# Mutating a nanobody against a bacterial cofactor biosynthesis protein

The surface this nanobody covered combined hydrophobic side chains, exposed backbone and a few charges, spread across strands, helices and loops. It belonged to a bacterial dinitrogenase iron-molybdenum cofactor biosynthesis domain-containing protein. Binding was never measured; every structure and outcome here is a computed prediction.

Target sequence: MKVILIGEHDKGLGTPFPASTVSGKRRRTIIADVGLNCALGNAFIFVMGGKTHPNDLTSMTAGFDVVVALGAVAENACIEQGISPTRLPHPAVRGQAQLAALRDGLGALAIRQRGGGQ

Starting nanobody: DVQLVESGGGLVNPGGSLRLSCAASGRLSDAIWTGWFRQAPGKEREFVVAISRNGGIVDAVSLEGRFTISRDNAKNTVYLQINSLRPEDTAVYYCASEDERRVSNPVSESGYDYWGQGTLVTVSS

The two are predicted to dock like this:
């Protein structure tokens, strides 16, 4: 089962979920802790002037069995391009309940990935 | 046809950084995806990172964001910046591009039509 997670943007660092940021490192740590094998991408790229430009999500998500949107901005970007993602909370949420929901949602995918095989 | 030539591999110390280059003889701007894969001794080749024609990036979560792809369209060249190098990163690194006529999964080897011969990165233990 091939899974891709779509975040909002990279804050101009040129890497999905940059490990150089505290929130980027936290997001990757949660994914590793639950044992999910996945690709990472973002719905938007930063351009000059602090503005964002949408990525081609149709091409980015092609051939994946599950597309997960992390937060409403990523979800709306997917929907605008004709993609129906599974939505999970944004990794930057501060509430313990929302962080637990994110971890539980990713954990459920990891279980399906192990139990569903290839 | 596109010909790809990787360069920049070599021996590096743990914790160091290295920048690989992939020079193309054909137009990389025509490829939907250009990506980097690697093959460690005795292991299967694995996906590292890819960049789309429009600049979108996909990477493998297992590499912890230590690998950054970039492209210089004027030089028809794609780069791989590797940071915080570990002995486990020792591998032959391959550049790959897909034919513009295909829509394929950016993380699957089968989606890439053209491959370089690879460049060896060795991280001392």
């Amino acid at each position: 089962m091939k899974v891709i997670l779509i975040g909002e943007h990279d804050k101009g660092l040129g890497t999905p979920f940059p490990a150089s940021t505290v929130s980027g490192k936290r997001r990757r740590t949660i994914i590793a802790d639950v044992g999910l094998n996945c690709a990472l991408g973002n719905a938007f790229i930063f351009v000059m002037g602090g503005k964002t430009h949408p990525n081609d999500l149709t091409s980015m998500t092609a051939g994946f069995d599950v597309v997960v949107a992390l937060g409403a901005v990523a979800e709306n970007a997917c929907i605008e391009q004709g993609i129906s993602p599974t939505r999970l909370p944004h990794p930057a949420v501060r509430g313990q309940a929302q962080l637990a929901a994110l971890r539980d949602g990713l954990g459920a995918l990891a279980i399906r990935q192990r139990g569903g095989g290839q | 046809d596109v010909q790809l030539v990787e360069s920049g591999g070599g021996l590096v110390n743990p914790g160091g950084s290295l920048r690989l280059s992939c020079a193309a003889s054909g137009r990389l701007s025509d490829a939907i995806w250009t990506g980097w894969f690697r093959q460690a001794p005795g292991k299967e080749r694995e996906f590292v990172v890819a960049i789309s024609r429009n600049g979108g990036i996909v990477d493998a979560v297992s590499l912890e964001g230590r690998f950054t792809i970039s492209r210089d369209n004027a030089k028809n060249t794609v780069y791989l910046q590797i940071n915080s190098l570990r002995p486990e990163d020792t591998a032959v690194y391959y550049c790959a591009s897909e034919d513009e006529r295909r829509v394929s999964n950016p993380v699957s080897e089968s989606g890439y039509d053209y491959w370089g011969q690879g460049t060896l990165v060795t991280v001392s233990s």

Each variant was compared with the working design, the best one so far. Mutations are always in the nanobody, and numbering is sequential along each chain rather than by an antibody scheme.

## Gly56Tyr

Gly56, in the CDR2 loop, grazed target Asn55 and Met60. The predicted outcome of tyrosine was a loss of affinity. No reliable pose emerged, perhaps because the ring lacked room.

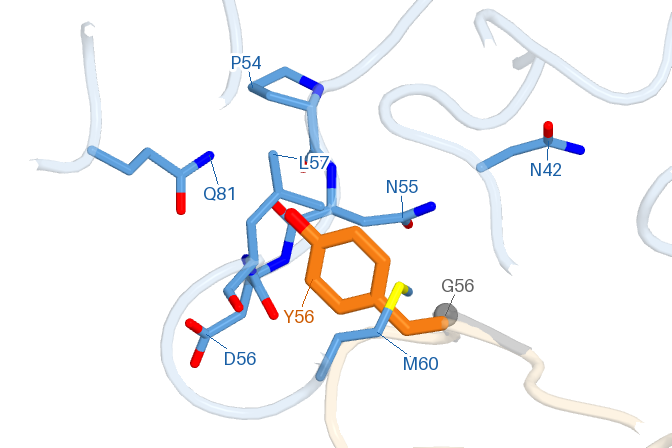
Gly56Tyr laid onto the earlier pose, with the old residue gray, the new one orange and target residues, including Asn55 and Met60, blue. Dashes in these pictures mark polar contacts in a single prediction; a bond that most other predictions lack is treated as absent in the text.

## Gly56Ser

Gly56Ser, also beside target Asn55 and Met60, is worth a look because it was predicted to impair binding. Even this small side chain left the placement uncertain, suggesting that the loop needed glycine's flexibility or compactness.

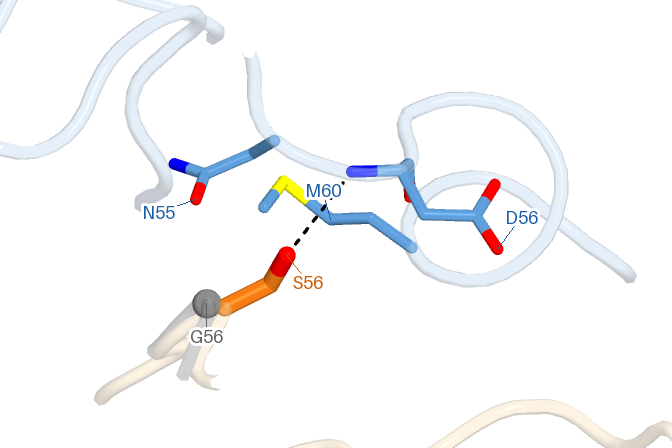
Gly56Ser with target Asn55, Asp56 and Met60.

## Gly55Ile and Asn105Ile

CDR2's Gly55 brushed target Ile45 and Asn55, while CDR3's Asn105 lay against target Gly63 and hydrogen-bonded to its backbone. When both were modeled as isoleucine, the complex was destabilized. There was no dependable pose, and neither mutation could be blamed alone.

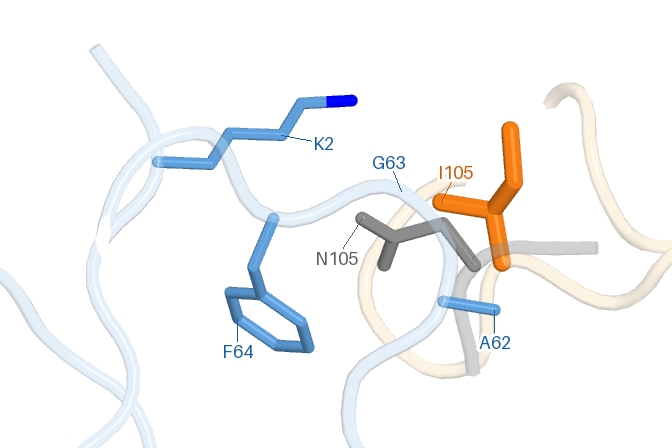
Asn105Ile with target Lys2, Ala62, Gly63 and Phe64.

## Asn54Tyr

Asn54, in CDR2, only just reached target Asp56. Tyrosine brought a predicted loss of affinity. The binding geometry was unresolved, and the faint original contact offered little explanation.

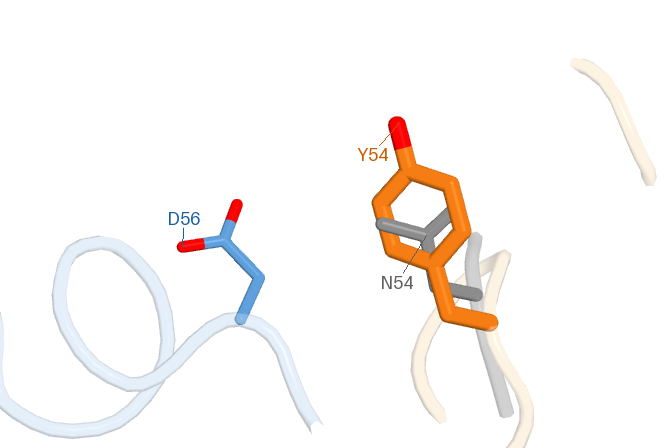
Asn54Tyr with target Asp56.

## Val58Leu

CDR2's Val58 nestled against target Ile4 and Met60. Val58Leu deserves attention because, though conservative, it impaired modeled binding. No convincing pose was found; this hydrophobic spot may have fitted valine's shorter shape more closely.

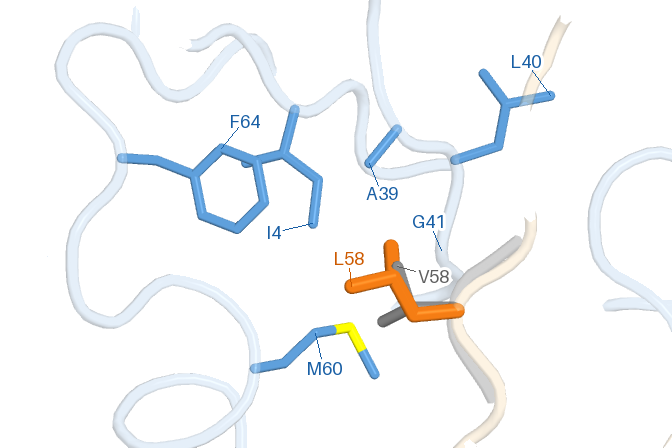
Val58Leu laid onto the earlier pose, near target Ile4, Leu40, Met60 and Phe64.

## Ile57Ser

Ile57, in CDR2, rested on target Gly14 and Pro16. When serine was modeled, the complex was essentially unaffected, and isoleucine stayed. Ser57 hydrogen-bonded to the backbone of target Gly14, and nanobody Asn54 to that of target Pro54, possibly offsetting the lost packing.

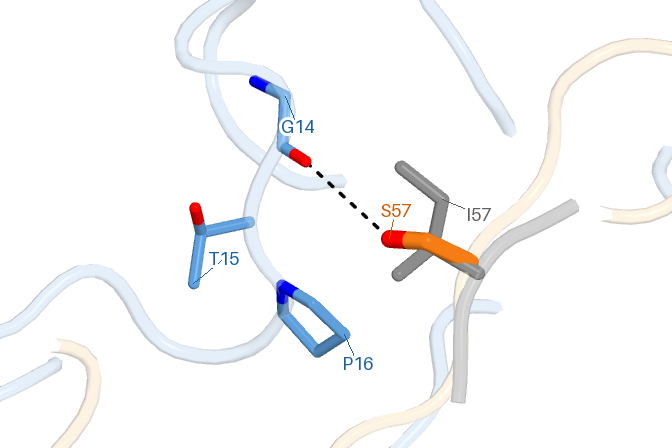
Ile57Ser with target Gly14, Thr15 and Pro16.

## Val107Asp

CDR3's Val107 leaned on target Phe64. For aspartate, the prediction was a loss of affinity. The pose was uncertain, but burying a charge against an aromatic ring would probably be costly.

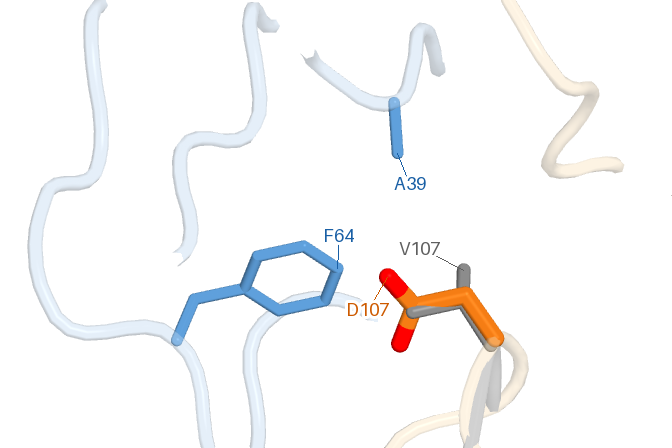
Val107Asp laid onto the earlier pose, with target Ala39 and Phe64.

## Pro106Leu

Neighboring Pro106 also sat against target Phe64. Pro106Leu is worth a look because it greatly improved predicted binding. Leu106 packed against target Met60, while nanobody Asn105 lost its hydrogen bond to target Gly63. Leucine's longer reach likely suited the flexible, nonpolar methionine, and removing proline may have relaxed the loop. This became the working design.

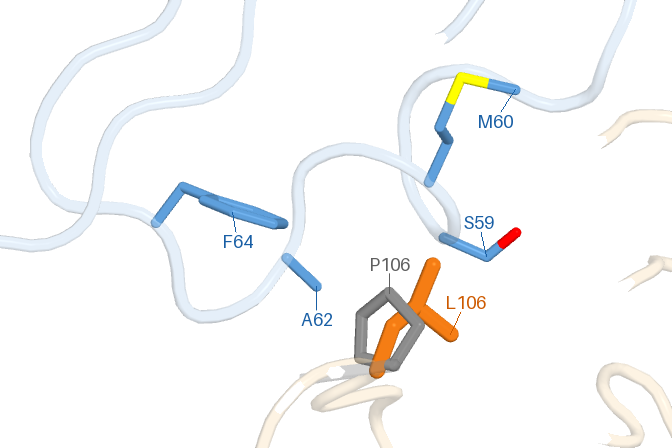
Pro106Leu with target Ser59, Met60, Ala62 and Phe64.

## Val107Thr

Val107 now contacted target Lys2 as well as Phe64. When threonine was modeled, the complex was strongly destabilized, with no trustworthy pose. Threonine nearly matches valine in shape, so this result, like that for aspartate, pointed to polarity as the problem.

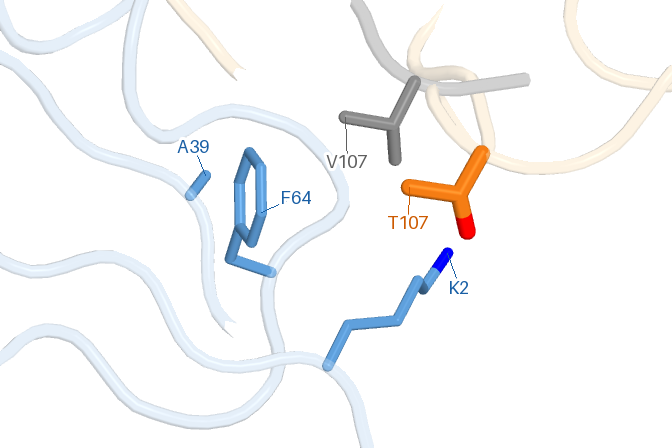
Val107Thr with target Lys2, Ala39 and Phe64.

## Asp99Glu and Ser104Arg

In CDR3, Asp99 had no lasting target contact, and Ser104 lay against target Ser59. The pair's predicted outcome was a gain of affinity, and both were kept. Glu99 remained unengaged, Arg104 skimmed target Ala62, and nanobody Asn105 gained a hydrogen bond to target Lys2. The loop may have settled differently, though neither mutation could be credited alone.

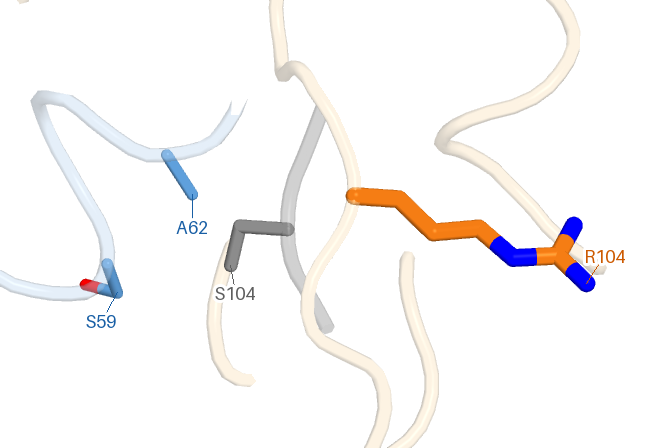
Ser104Arg with target Ser59 and Ala62.

## Gly55Phe

Gly55 still lightly touched target Ile45 and Asn55. Gly55Phe merits a look because it weakened predicted binding. The ring only grazed Ile45. Nanobody Val61 lost contact with target Asn37, and nanobody Asn105 switched its hydrogen bond from target Lys2 to the Gly63 backbone. The bulk seemingly shifted the interface without adding useful packing.

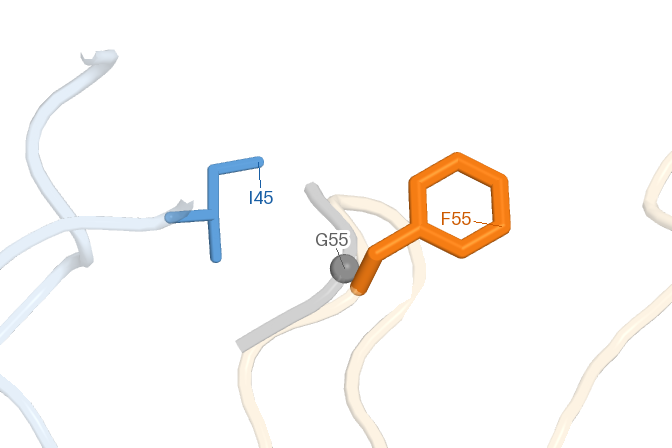
Gly55Phe with target Ile45.

## Gly56Ala and Leu106Pro

Gly56 brushed target Ile45 and Asn55, and Leu106 pressed on target Met60. When the two mutations were modeled, the complex was greatly destabilized. Ala56 packed against target Asn55 and Pro106 against target Met60 and Phe64. Nanobody Asn105 engaged target Ala62 and Gly63, but it and nanobody Ser108 lost hydrogen bonds to target Lys2. Given the earlier single mutations, either change could have contributed.

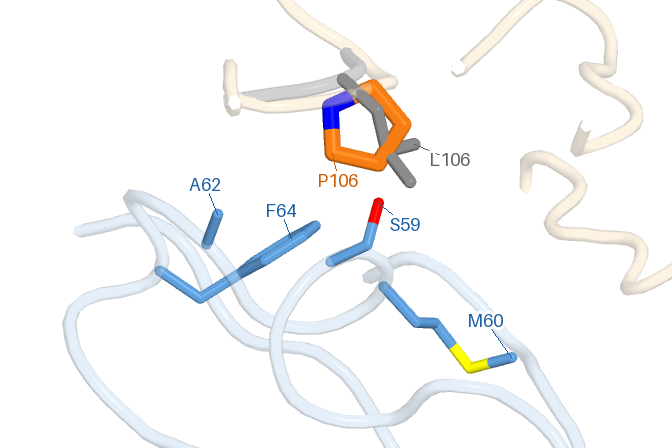
Leu106Pro with target Ser59, Met60, Ala62 and Phe64.

## Glu98Gln

CDR3's Glu98 made no consistent contact with the target. Glutamine gave a predicted gain of affinity and joined the working design. It made no consistent contact either. Elsewhere, nanobody Val103 gained packing against target Ser59, while packing against target Pro16 and Asn37 was reduced and nanobody Asn105 lost its bond to target Lys2. These contacts did not readily explain the gain.

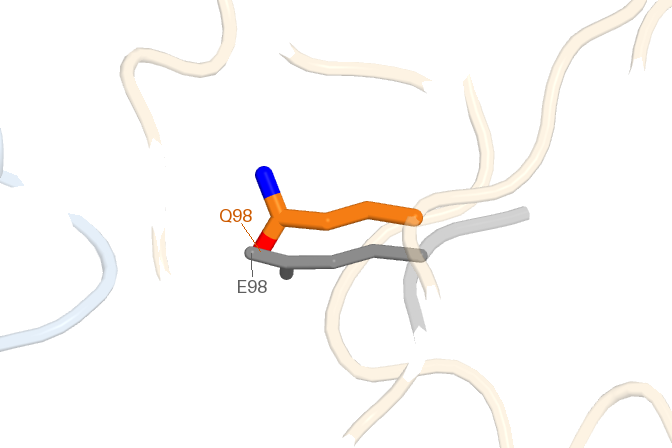
Glu98Gln, with no target residue close enough to draw.

## Arg104Pro

Arg104 made only glancing contact with target Ala62. Arg104Pro is notable because it severely impaired modeled binding. Pro104 skimmed target Ala62 and Gly63; nanobody Val103 lost target Ser59, while nanobody Val61 regained target Asn37. Proline's rigid backbone may have distorted CDR3.

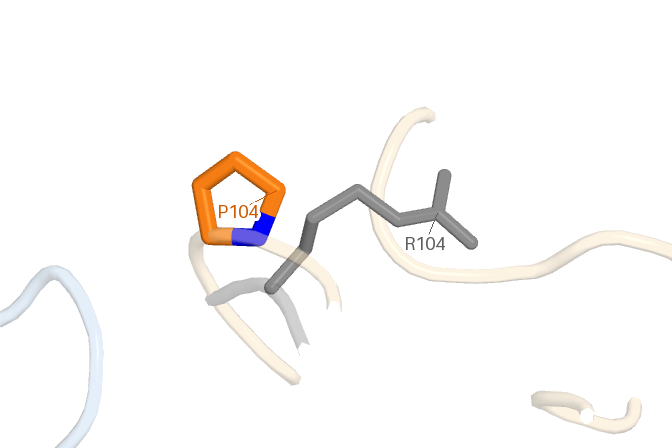
Arg104Pro, with no target residue near enough to show.

## Asn105His and Ser108Ala

Asn105 now hydrogen-bonded to the backbone of target Ala62 and rested on target Gly63, while Ser108 bonded to target Lys2. Modeling both mutations destabilized the complex. His105 kept the Gly63 contact, but Ala108 disengaged. Losing both hydrogen bonds probably outweighed added packing against target Thr15, Pro16 and Asn37.

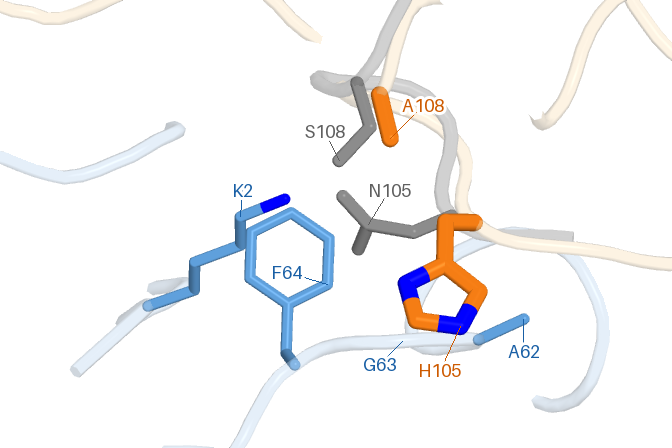
Asn105His and Ser108Ala with target Lys2, Ala62, Gly63 and Phe64.

## Asn105Val

Here Asn105, the partner of target Ala62 and Gly63, was changed alone. The predicted outcome was a loss of affinity. Val105 packed against target Lys2, Gly63 and Phe64, and nanobody Arg101 gained a salt bridge with target Asp56. However, valine's side chain could not hydrogen-bond, and nanobody Val103, Leu106 and Ser108 each lost an interaction, suggesting that asparagine helped position the loop.

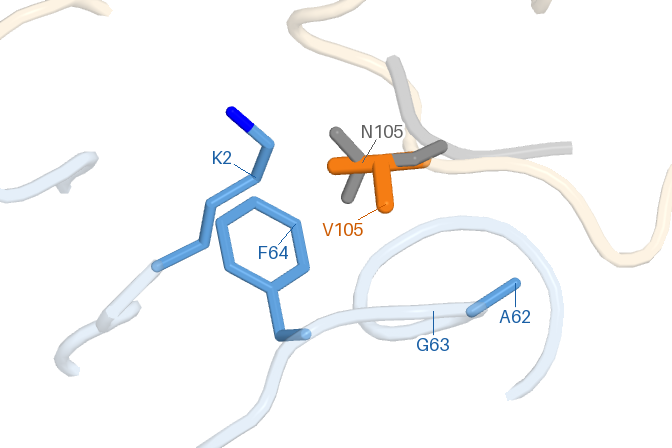
Asn105Val with target Lys2, Ala62, Gly63 and Phe64.

## The resulting design

The best design carried Glu98Gln, Asp99Glu, Ser104Arg and Pro106Leu. It was predicted to bind far better than the starting nanobody, with a confidently modeled interface.

Final sequence: DVQLVESGGGLVNPGGSLRLSCAASGRLSDAIWTGWFRQAPGKEREFVVAISRNGGIVDAVSLEGRFTISRDNAKNTVYLQINSLRPEDTAVYYCASQEERRVRNLVSESGYDYWGQGTLVTVSS

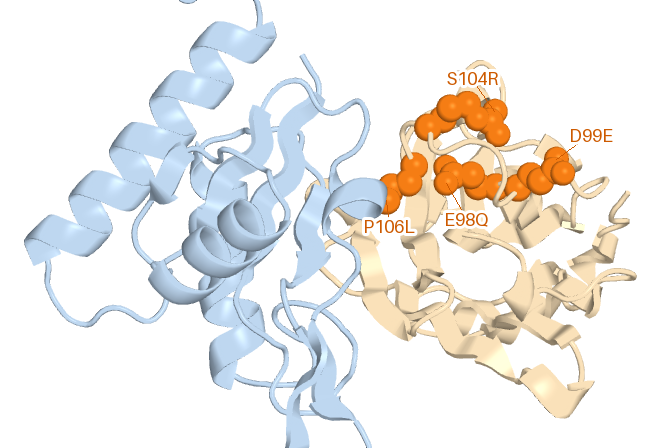
The final complex, with the target pale blue, the nanobody pale orange and the mutated side chains as orange spheres.

## What this target wants from a binder

The predictions favored well-fitted hydrophobic side chains around target Met60 and Phe64: nanobody Trp33, Val58 and Leu106 on the methionine, and Val107 on the phenylalanine. Framework Val61 covered target Ile31, Cys38 and Leu40, while nanobody position 57 accepted isoleucine or serine.

Polar contacts completed the modeled interface. Nanobody Asp59 formed a salt bridge with target Arg28, and the backbones of nanobody Asp59 and Val61 paired with target Leu40 and Cys38. Nanobody Trp33, Asn105 and Ser108 hydrogen-bonded to target Ser59, Ala62 and Lys2, respectively. Positions 33, 59 and 61 were never varied, so their importance was inferred from structure alone.

Away from the main contacts, the predictions favored Gln98 and the pairing of Glu99 with Arg104 in the nanobody. They argued against replacing Gly55, Gly56 or Asn105, and against tyrosine at 54, leucine at 58, proline at 104 or 106, and a polar side chain at 107.